# Nanobody replacements against BEN domain-containing protein 5-like

The target was BEN domain-containing protein 5-like from Clupeocephala.

Target sequence: MEKKDGKIHIGTDIWLREEVWRKIDSTTKDSLFVKELAVAIWGTAELMGRSVSGKDCPSKTTEAKPPLTPCKLGTVKECFRGWLIKQNMEKTEREKREKLSGYLISQKIQDLLKKGKKQLK

Starting nanobody, numbered sequentially: QVQLQESGGGLVQPGGSLRLSCAASGLTISLKEVSWYRQAPGKERELVATTISVFDVTQYADSVKGRFTISRDNAKNTVSLQMNSLKPEDTAVYYCNLEYYYGDDLYDYWGQGTQVTVSS

Backbone model:
């Protein structure tokens, strides 16, 4: 992986601080890897303003949020793929896990929205 | 337009070596999964080796471990497969495959294949 100025290149124009990447890489759970990487790439504020696919909630409600940036979403999926390969995971099994990445990011977005700023005091 | 071109196939005696090359055009291979597959007559296509530059990881089929080495050259936009200690069982058409995500969608591309024949 390419490194420059204490950062690691993980996607098209996406660079993370090496310390941040190392903490994410050291995780042992799919959910932690995907959720923490999403926070590192977008930040909490940008995640809270988006949805994974951009599709409307059909039953009610609020205005549809814009989708996650395709290039950044693809980067999360490629990093997750590499992380699963590093664990020597068989291709059929890792493909099943890769399909869950959107769901995991969606869970993180909902968790951030529930924790809102009402509790900061 | 994305294109993958394999080269380096041919006829070789058992115990011999060959080096396959896959040249990509139309997009960079950096940070994408590039794999070699093979298909013998009457058999299903099988994964031989894969590489992705994220974490600098590789993976091999059990039948080729220790004999085959996948490597990448991002500057030349190529992936190679060094095949040593070749056996008749390695006879197949070898295909280069490139996979990547854009958004939720998985894209893949295949080369036309290069024939490897291992026989006395």
């Amino acid at each position: 992986m390419e490194k420059k100025d204490g950062k690691i290149h993980i996607g098209t124009d996406i660079w993370l601080r090496e310390e941040v990447w190392r903490k994410i890489d050291s995780t042992t759970k799919d959910s932690l890897f995907v959720k923490e990487l999403a926070v590192a790439i977008w930040g909490t504020a940008e995640l809270m303003g988006r949805s994974v696919s951009g599709k409307d909630c059909p039953s009610k409600t609020t205005e549809a949020k814009p989708p996650l940036t395709p290039c950044k979403l693809g980067t999360v999926k490629e990093c997750f793929r590499g992380w699963l390969i590093k664990q020597n995971m068989e291709k059929t099994e890792r493909e099943k896990r890769e399909k869950l990445s959107g769901y995991l990011i969606s869970q993180k977005i909902q968790d951030l929205l529930k924790k809102g700023k009402k509790q900061l005091k | 337009q994305v294109q993958l071109q394999e080269s380096g196939g041919g006829l070789v005696q058992p115990g011999g070596s060959l080096r396959l090359s896959c040249a990509a055009s139309g997009l960079t291979i950096s940070l994408k999964e590039v794999s070699w597959y093979r298909q013998a007559p009457g058999k299903e296509r099988e994964l031989v080796a894969t590489t992705i530059s994220v974490f600098d990881v590789t993976q091999y089929a059990d039948s080729v471990k220790g004999r085959f080495t996948i490597s990448r050259d991002n500057a030349k936009n190529t992936v190679s497969l060094q095949m040593n200690s070749l056996k008749p069982e390695d006879t197949a058409v070898y295909y280069c495959n490139l996979e990547y995500y854009y958004g939720d969608d998985l894209y893949d591309y295949w080369g036309q294949g290069t024939q490897v024949t291992v026989s006395s």

All structures and effects described here were predicted by computation, not measured.

## The CDR2 and CDR3 loops

The first variant was Val54Leu+Tyr102Asn. In the starting design, which served as the template, binder Val54 lay against target Trp21 and Cys79, and binder Tyr102 against target Pro70. The variant was a much poorer predicted binder and could not be placed reliably. Leucine may have fitted badly, or the proline may have needed an aromatic partner.

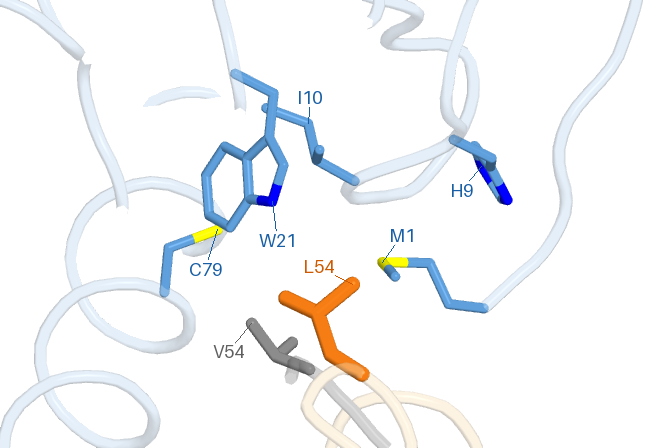
Val54Leu near target Trp21 and Cys79, with the old side chain gray, the new one orange and target residues blue. Throughout, dashed lines are the polar contacts of just the one model drawn; the text follows the consensus of the predictions, so the two can differ.

Ser53Asp+Asp56Ser altered the binder beside target Met1, which Ser53 grazed and Asp56 held through side-chain contact and a hydrogen bond to its backbone. This variant came out behind in the prediction. Asp53 found no steady partner and Ser56 only brushed Met1, so the lost hydrogen bond may have contributed.

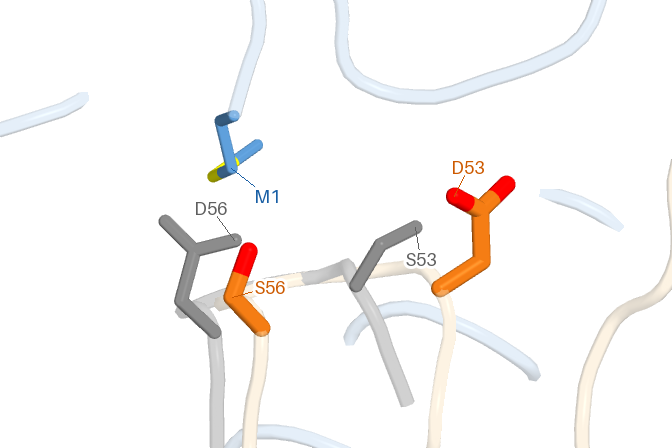
Ser53Asp+Asp56Ser beside target Met1.

## The CDR1 edge and the CDR3 tip

In Leu31Glu+Asp104Phe, the original leucine rested on target Ile10 and Gly11, while the aspartate formed a salt bridge with target Lys77. The pair gave a better predicted binder and became the template. Glu31 stayed against Gly11 and hydrogen-bonded to the backbone of target Thr12, while Phe104 settled on target Val52 and Leu73. Either the polar anchor or the hydrophobic contact could have outweighed the lost salt bridge.

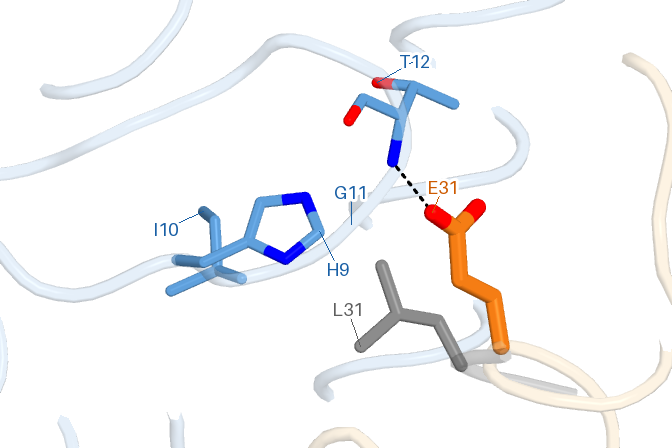
Leu31Glu beside target Ile10, Gly11 and Thr12.

Val54Ile+Phe104Ser replaced the valine, now touching target His9, and the phenylalanine on target Val52 and Leu73. It came out ahead in the prediction and was carried forward as the template. Ile54 reached both His9 and Ile10 of the target, whereas Ser104 made only glancing contacts. A large hydrophobe at 104 was thus dispensable, and isoleucine's extra carbon may have improved the fit against the target strand, although neither replacement was tested alone.

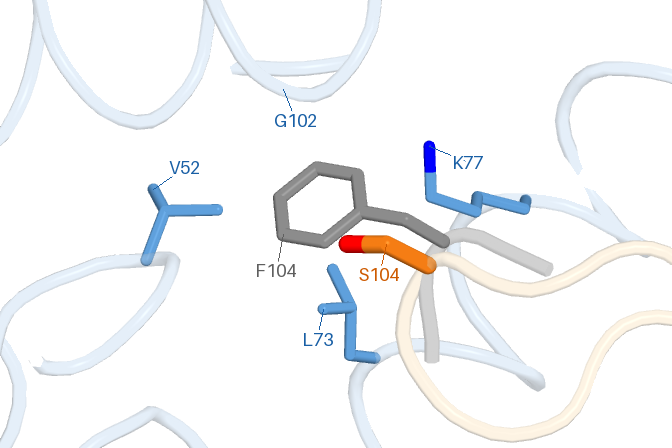
Phe104Ser near target Val52, Leu73 and Lys77.

## Around the target's helical face

Phe55Met+Gly103Thr changed a ring that nestled among target Met1, Ile10, Glu78 and Cys79, and a glycine whose backbone hydrogen-bonded to that of target Pro70. Predicted binding fell sharply, leaving no dependable model of the complex. Flexible methionine may have been a poor substitute for the flat ring, and threonine may have restricted the CDR3 backbone.

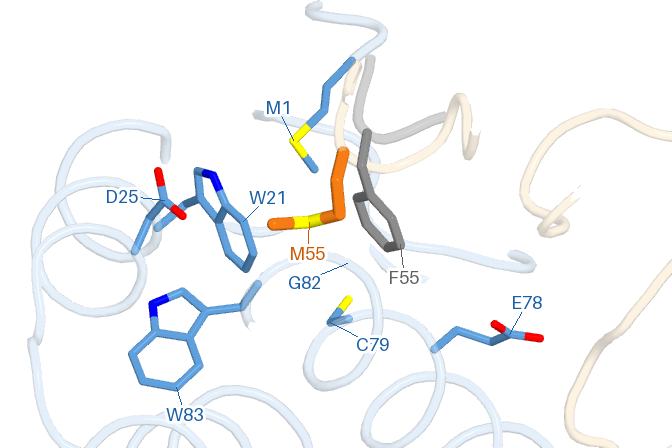
Phe55Met near target Met1, Glu78 and Cys79.

Next came Gln59Tyr+Tyr100Lys. Binder Gln59 hydrogen-bonded to target Arg94 and the backbone of Met89, while binder Tyr100 skimmed target Glu78 and Arg81. The variant finished far behind the template in the prediction, with its position unresolved. Tyrosine probably could not reproduce the amide's bonding geometry, and lysine would have brought positive charge near Arg81.

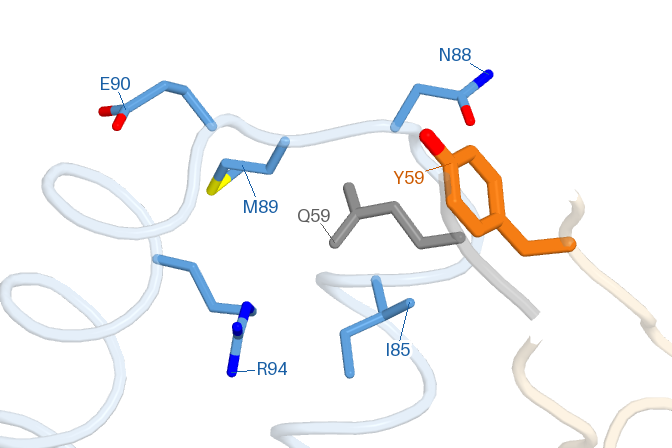
Gln59Tyr near target Met89 and Arg94.

Asp56Met+Gly103Met replaced the residues bonded to the backbones of target Met1 and Pro70, respectively. The result was a far poorer predicted binder, with no trustworthy placement. Methionine lacks aspartate's hydrogen-bonding carboxylate, and at 103 it may have crowded a close backbone approach.

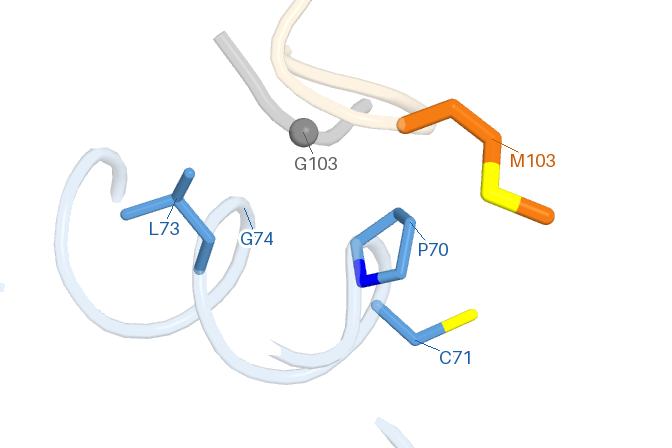
Gly103Met near target Pro70, Cys71 and Leu73.

Tyr100Lys+Gly103Ile combined changes at the light contact with target Glu78 and Arg81 and at the bond to target Pro70. It too fell far behind in the prediction and yielded no convincing complex. Both replacements were suspect, since Lys100 had appeared in another poor variant and branched isoleucine allows far fewer backbone conformations than glycine.

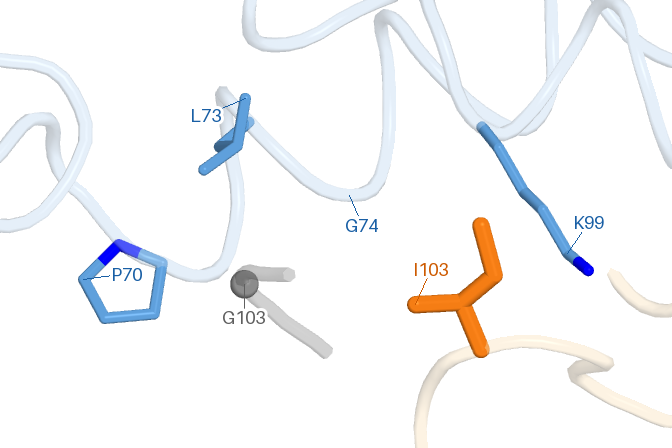
Gly103Ile near target Pro70 and Gly74, with the variant laid onto the template's pose.

Phe55Tyr+Gly103Leu added a hydroxyl to the ring beside target Ile10 and Cys79, and a side chain to the glycine at target Pro70. A much poorer predicted binder resulted, again without a reliable pose. The ring replacement was chemically modest, which cast suspicion on Leu103, though burying a hydroxyl can also be costly.

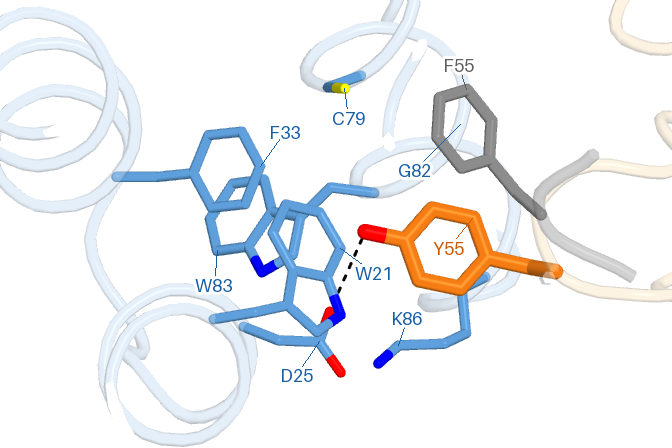
Phe55Tyr near target Trp21, Phe33 and Cys79.

## CDR2 against the strand and helix

In Ile52Ser+Leu106Ile, binder Ile52 had leaned on target Arg81 and Ile85, whereas Leu106 scarcely reached Arg81. This variant came out far behind in the prediction. Ser52 only grazed target Gly82 and Ile85, and binder Ile54 shifted from the strand to target Glu78 and Cys79. Since Ile106 remained as peripheral as leucine, lost hydrophobic support at 52 was the likelier cause.

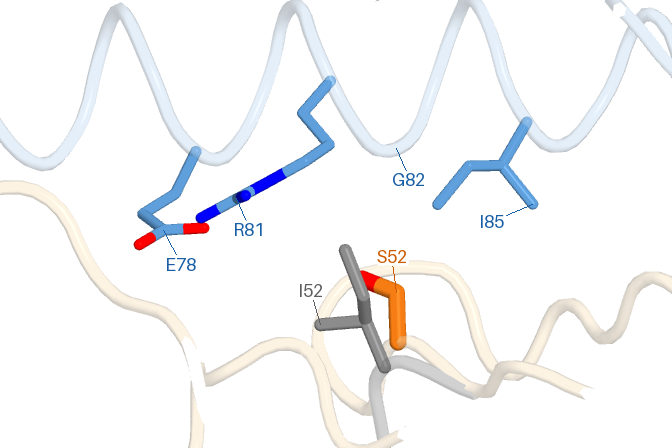
Ile52Ser near target Arg81, Gly82 and Ile85.

Ile54Val+Phe55Gly shortened neighbors that together covered target Met1, His9, Ile10, Glu78 and Cys79. The pair made a far poorer predicted binder. Val54 touched Cys79 instead of the strand, and Gly55 kept only a faint contact with Met1. Earlier templates had accommodated valine, so the missing ring probably mattered more.

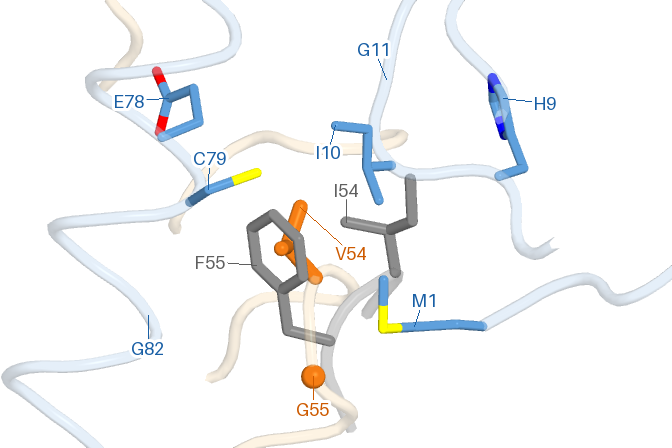
Ile54Val+Phe55Gly near target Met1, His9, Ile10 and Cys79.

## The region around target Arg81

Glu33Asp+Tyr101Asn altered two well-connected binder residues. Glu33 formed salt bridges with target Arg81, Lys91 and Arg94; Tyr101 lay along target Lys77 and Arg81 and hydrogen-bonded to Glu98 and, through its own backbone, Glu78. The prediction put the variant far behind and did not settle on a pose. Aspartate kept the charge but may have lacked the reach, and asparagine offered little surface for the long basic side chains.

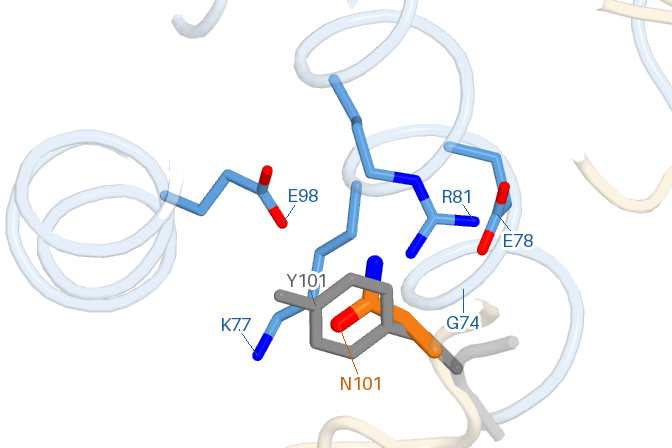
Tyr101Asn near target Lys77, Arg81 and Glu98.

Tyr100Asp+Tyr102Asp exchanged the rings lightly touching target Glu78 and Arg81 and resting on target Pro70, respectively. This was a much poorer predicted binder, whose placement remained uncertain. Lost aromatic surface or repulsion from Glu78 could have been responsible.

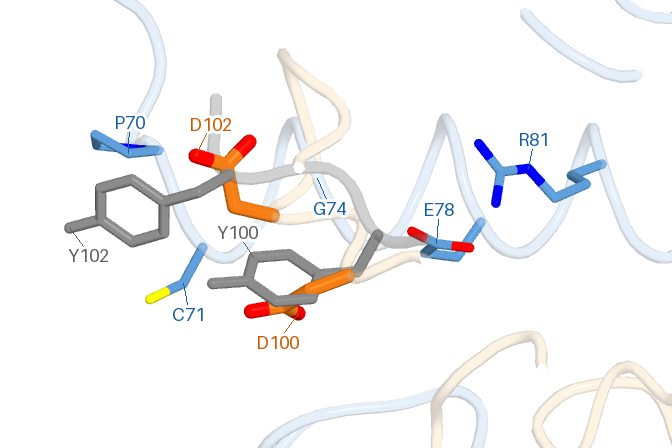
Tyr100Asp+Tyr102Asp near target Pro70, Glu78 and Arg81, with the variant laid onto the template's pose.

Glu33Gln+Gly103Met changed the partner of target Arg81, Lys91 and Arg94 together with the glycine bonded to target Pro70. It came out far behind in the prediction. Neutral Gln33 kept only a hydrogen bond to Arg81, while Met103 lay against target Pro70 and Cys71 without the backbone bond. Binder Glu31 also lost its hold on target Gly11 and Thr12. Methionine could therefore be housed at 103, but its contacts apparently did not offset the polar losses.

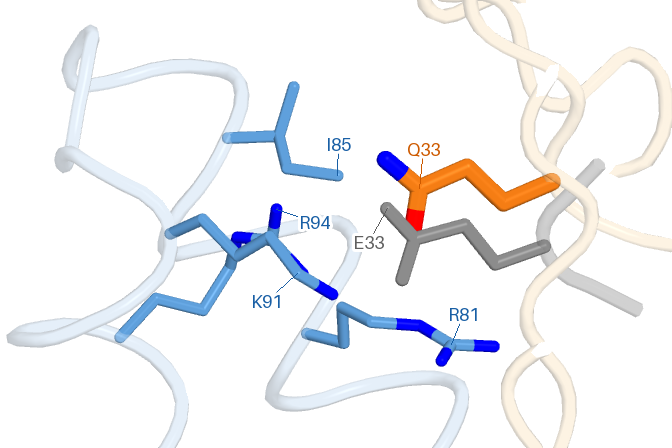
Glu33Gln near target Arg81, Lys91 and Arg94.

## Near the target's N terminus

In Glu31Tyr+Phe55Asp, the template's glutamate contacted target Gly11 and Thr12, and its phenylalanine sat among target Met1, Ile10, Glu78 and Cys79. The variant was a poorer predicted binder, though by less than the other variants at 55. Tyr31 spread over target His9, Ile10 and Gly11 and hydrogen-bonded to His9. Asp55 touched Met1 and formed a salt bridge with target Lys86, but lay near the like-charged target Asp25. The new bonds may have partly compensated for the ring.

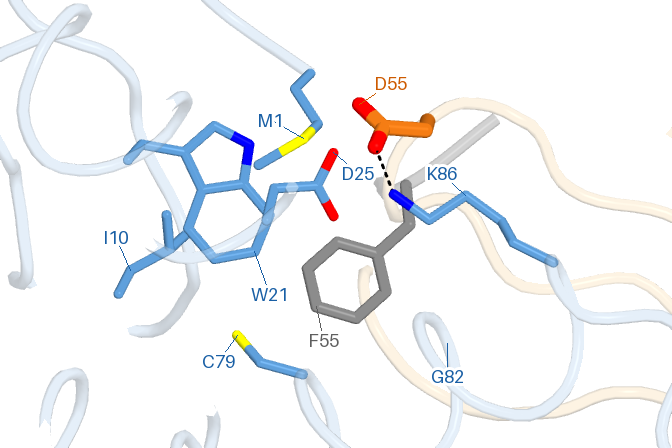
Phe55Asp near target Met1, Asp25 and Lys86.

Phe55Gly+Gly103Asp removed the ring beside target Ile10 and Cys79 and placed a charge on the residue bonded to target Pro70. It trailed far behind in the prediction, with no credible pose. An emptied hydrophobic site and a less flexible CDR3 were both plausible causes.

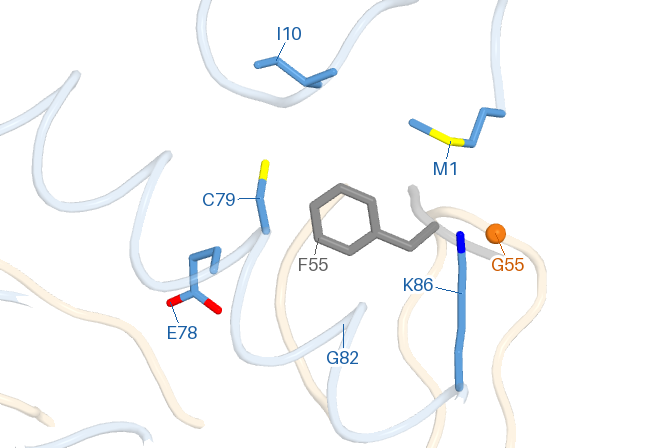
Phe55Gly near target Met1, Ile10 and Cys79, with the variant laid onto the template's pose.

## What the predictions favored

The best design was the template from the fourth variant, carrying Leu31Glu+Val54Ile+Asp104Ser relative to the start. It was a far better predicted binder than the starting nanobody, and its interface was modelled with confidence.

Final sequence: QVQLQESGGGLVQPGGSLRLSCAASGLTISEKEVSWYRQAPGKERELVATTISIFDVTQYADSVKGRFTISRDNAKNTVSLQMNSLKPEDTAVYYCNLEYYYGSDLYDYWGQGTQVTVSS

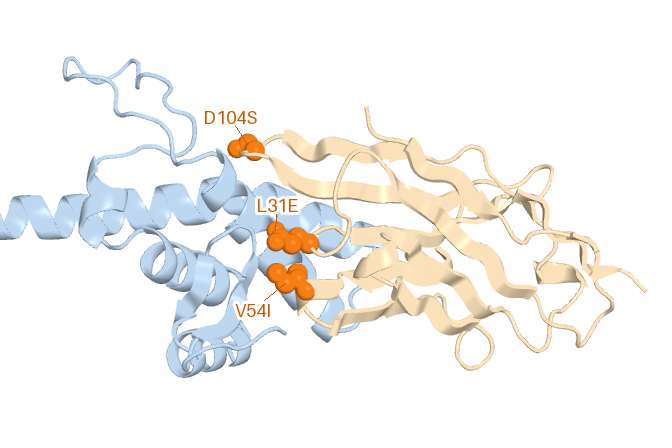
The final complex, with the target pale blue, the binder pale orange and side chains differing from the start as orange spheres.

Because replacements came in pairs, preferences at individual positions remained inferences. The predictions favored a hydrophobic CDR2, with binder Ile52 on target Arg81 and Ile85, Ile54 on the His9–Ile10 strand, and Phe55 between target Met1, Ile10 and Cys79. They also favored a long acidic side chain at binder 33, facing target Arg81, Lys91 and Arg94, with binder Glu99 sharing that basic patch. Binder Glu31, Asp56 and Gln59 supplied hydrogen bonds to the target backbone.

In CDR3, the predictions favored tyrosines at 100 to 102, glycine at 103 against target Pro70, and a small serine at 104. The changes to avoid, all found only in poorer predicted binders, were shrinking Ile52, replacing Phe55 or the CDR3 tyrosines, shortening or neutralizing Glu33, and adding a side chain at 103.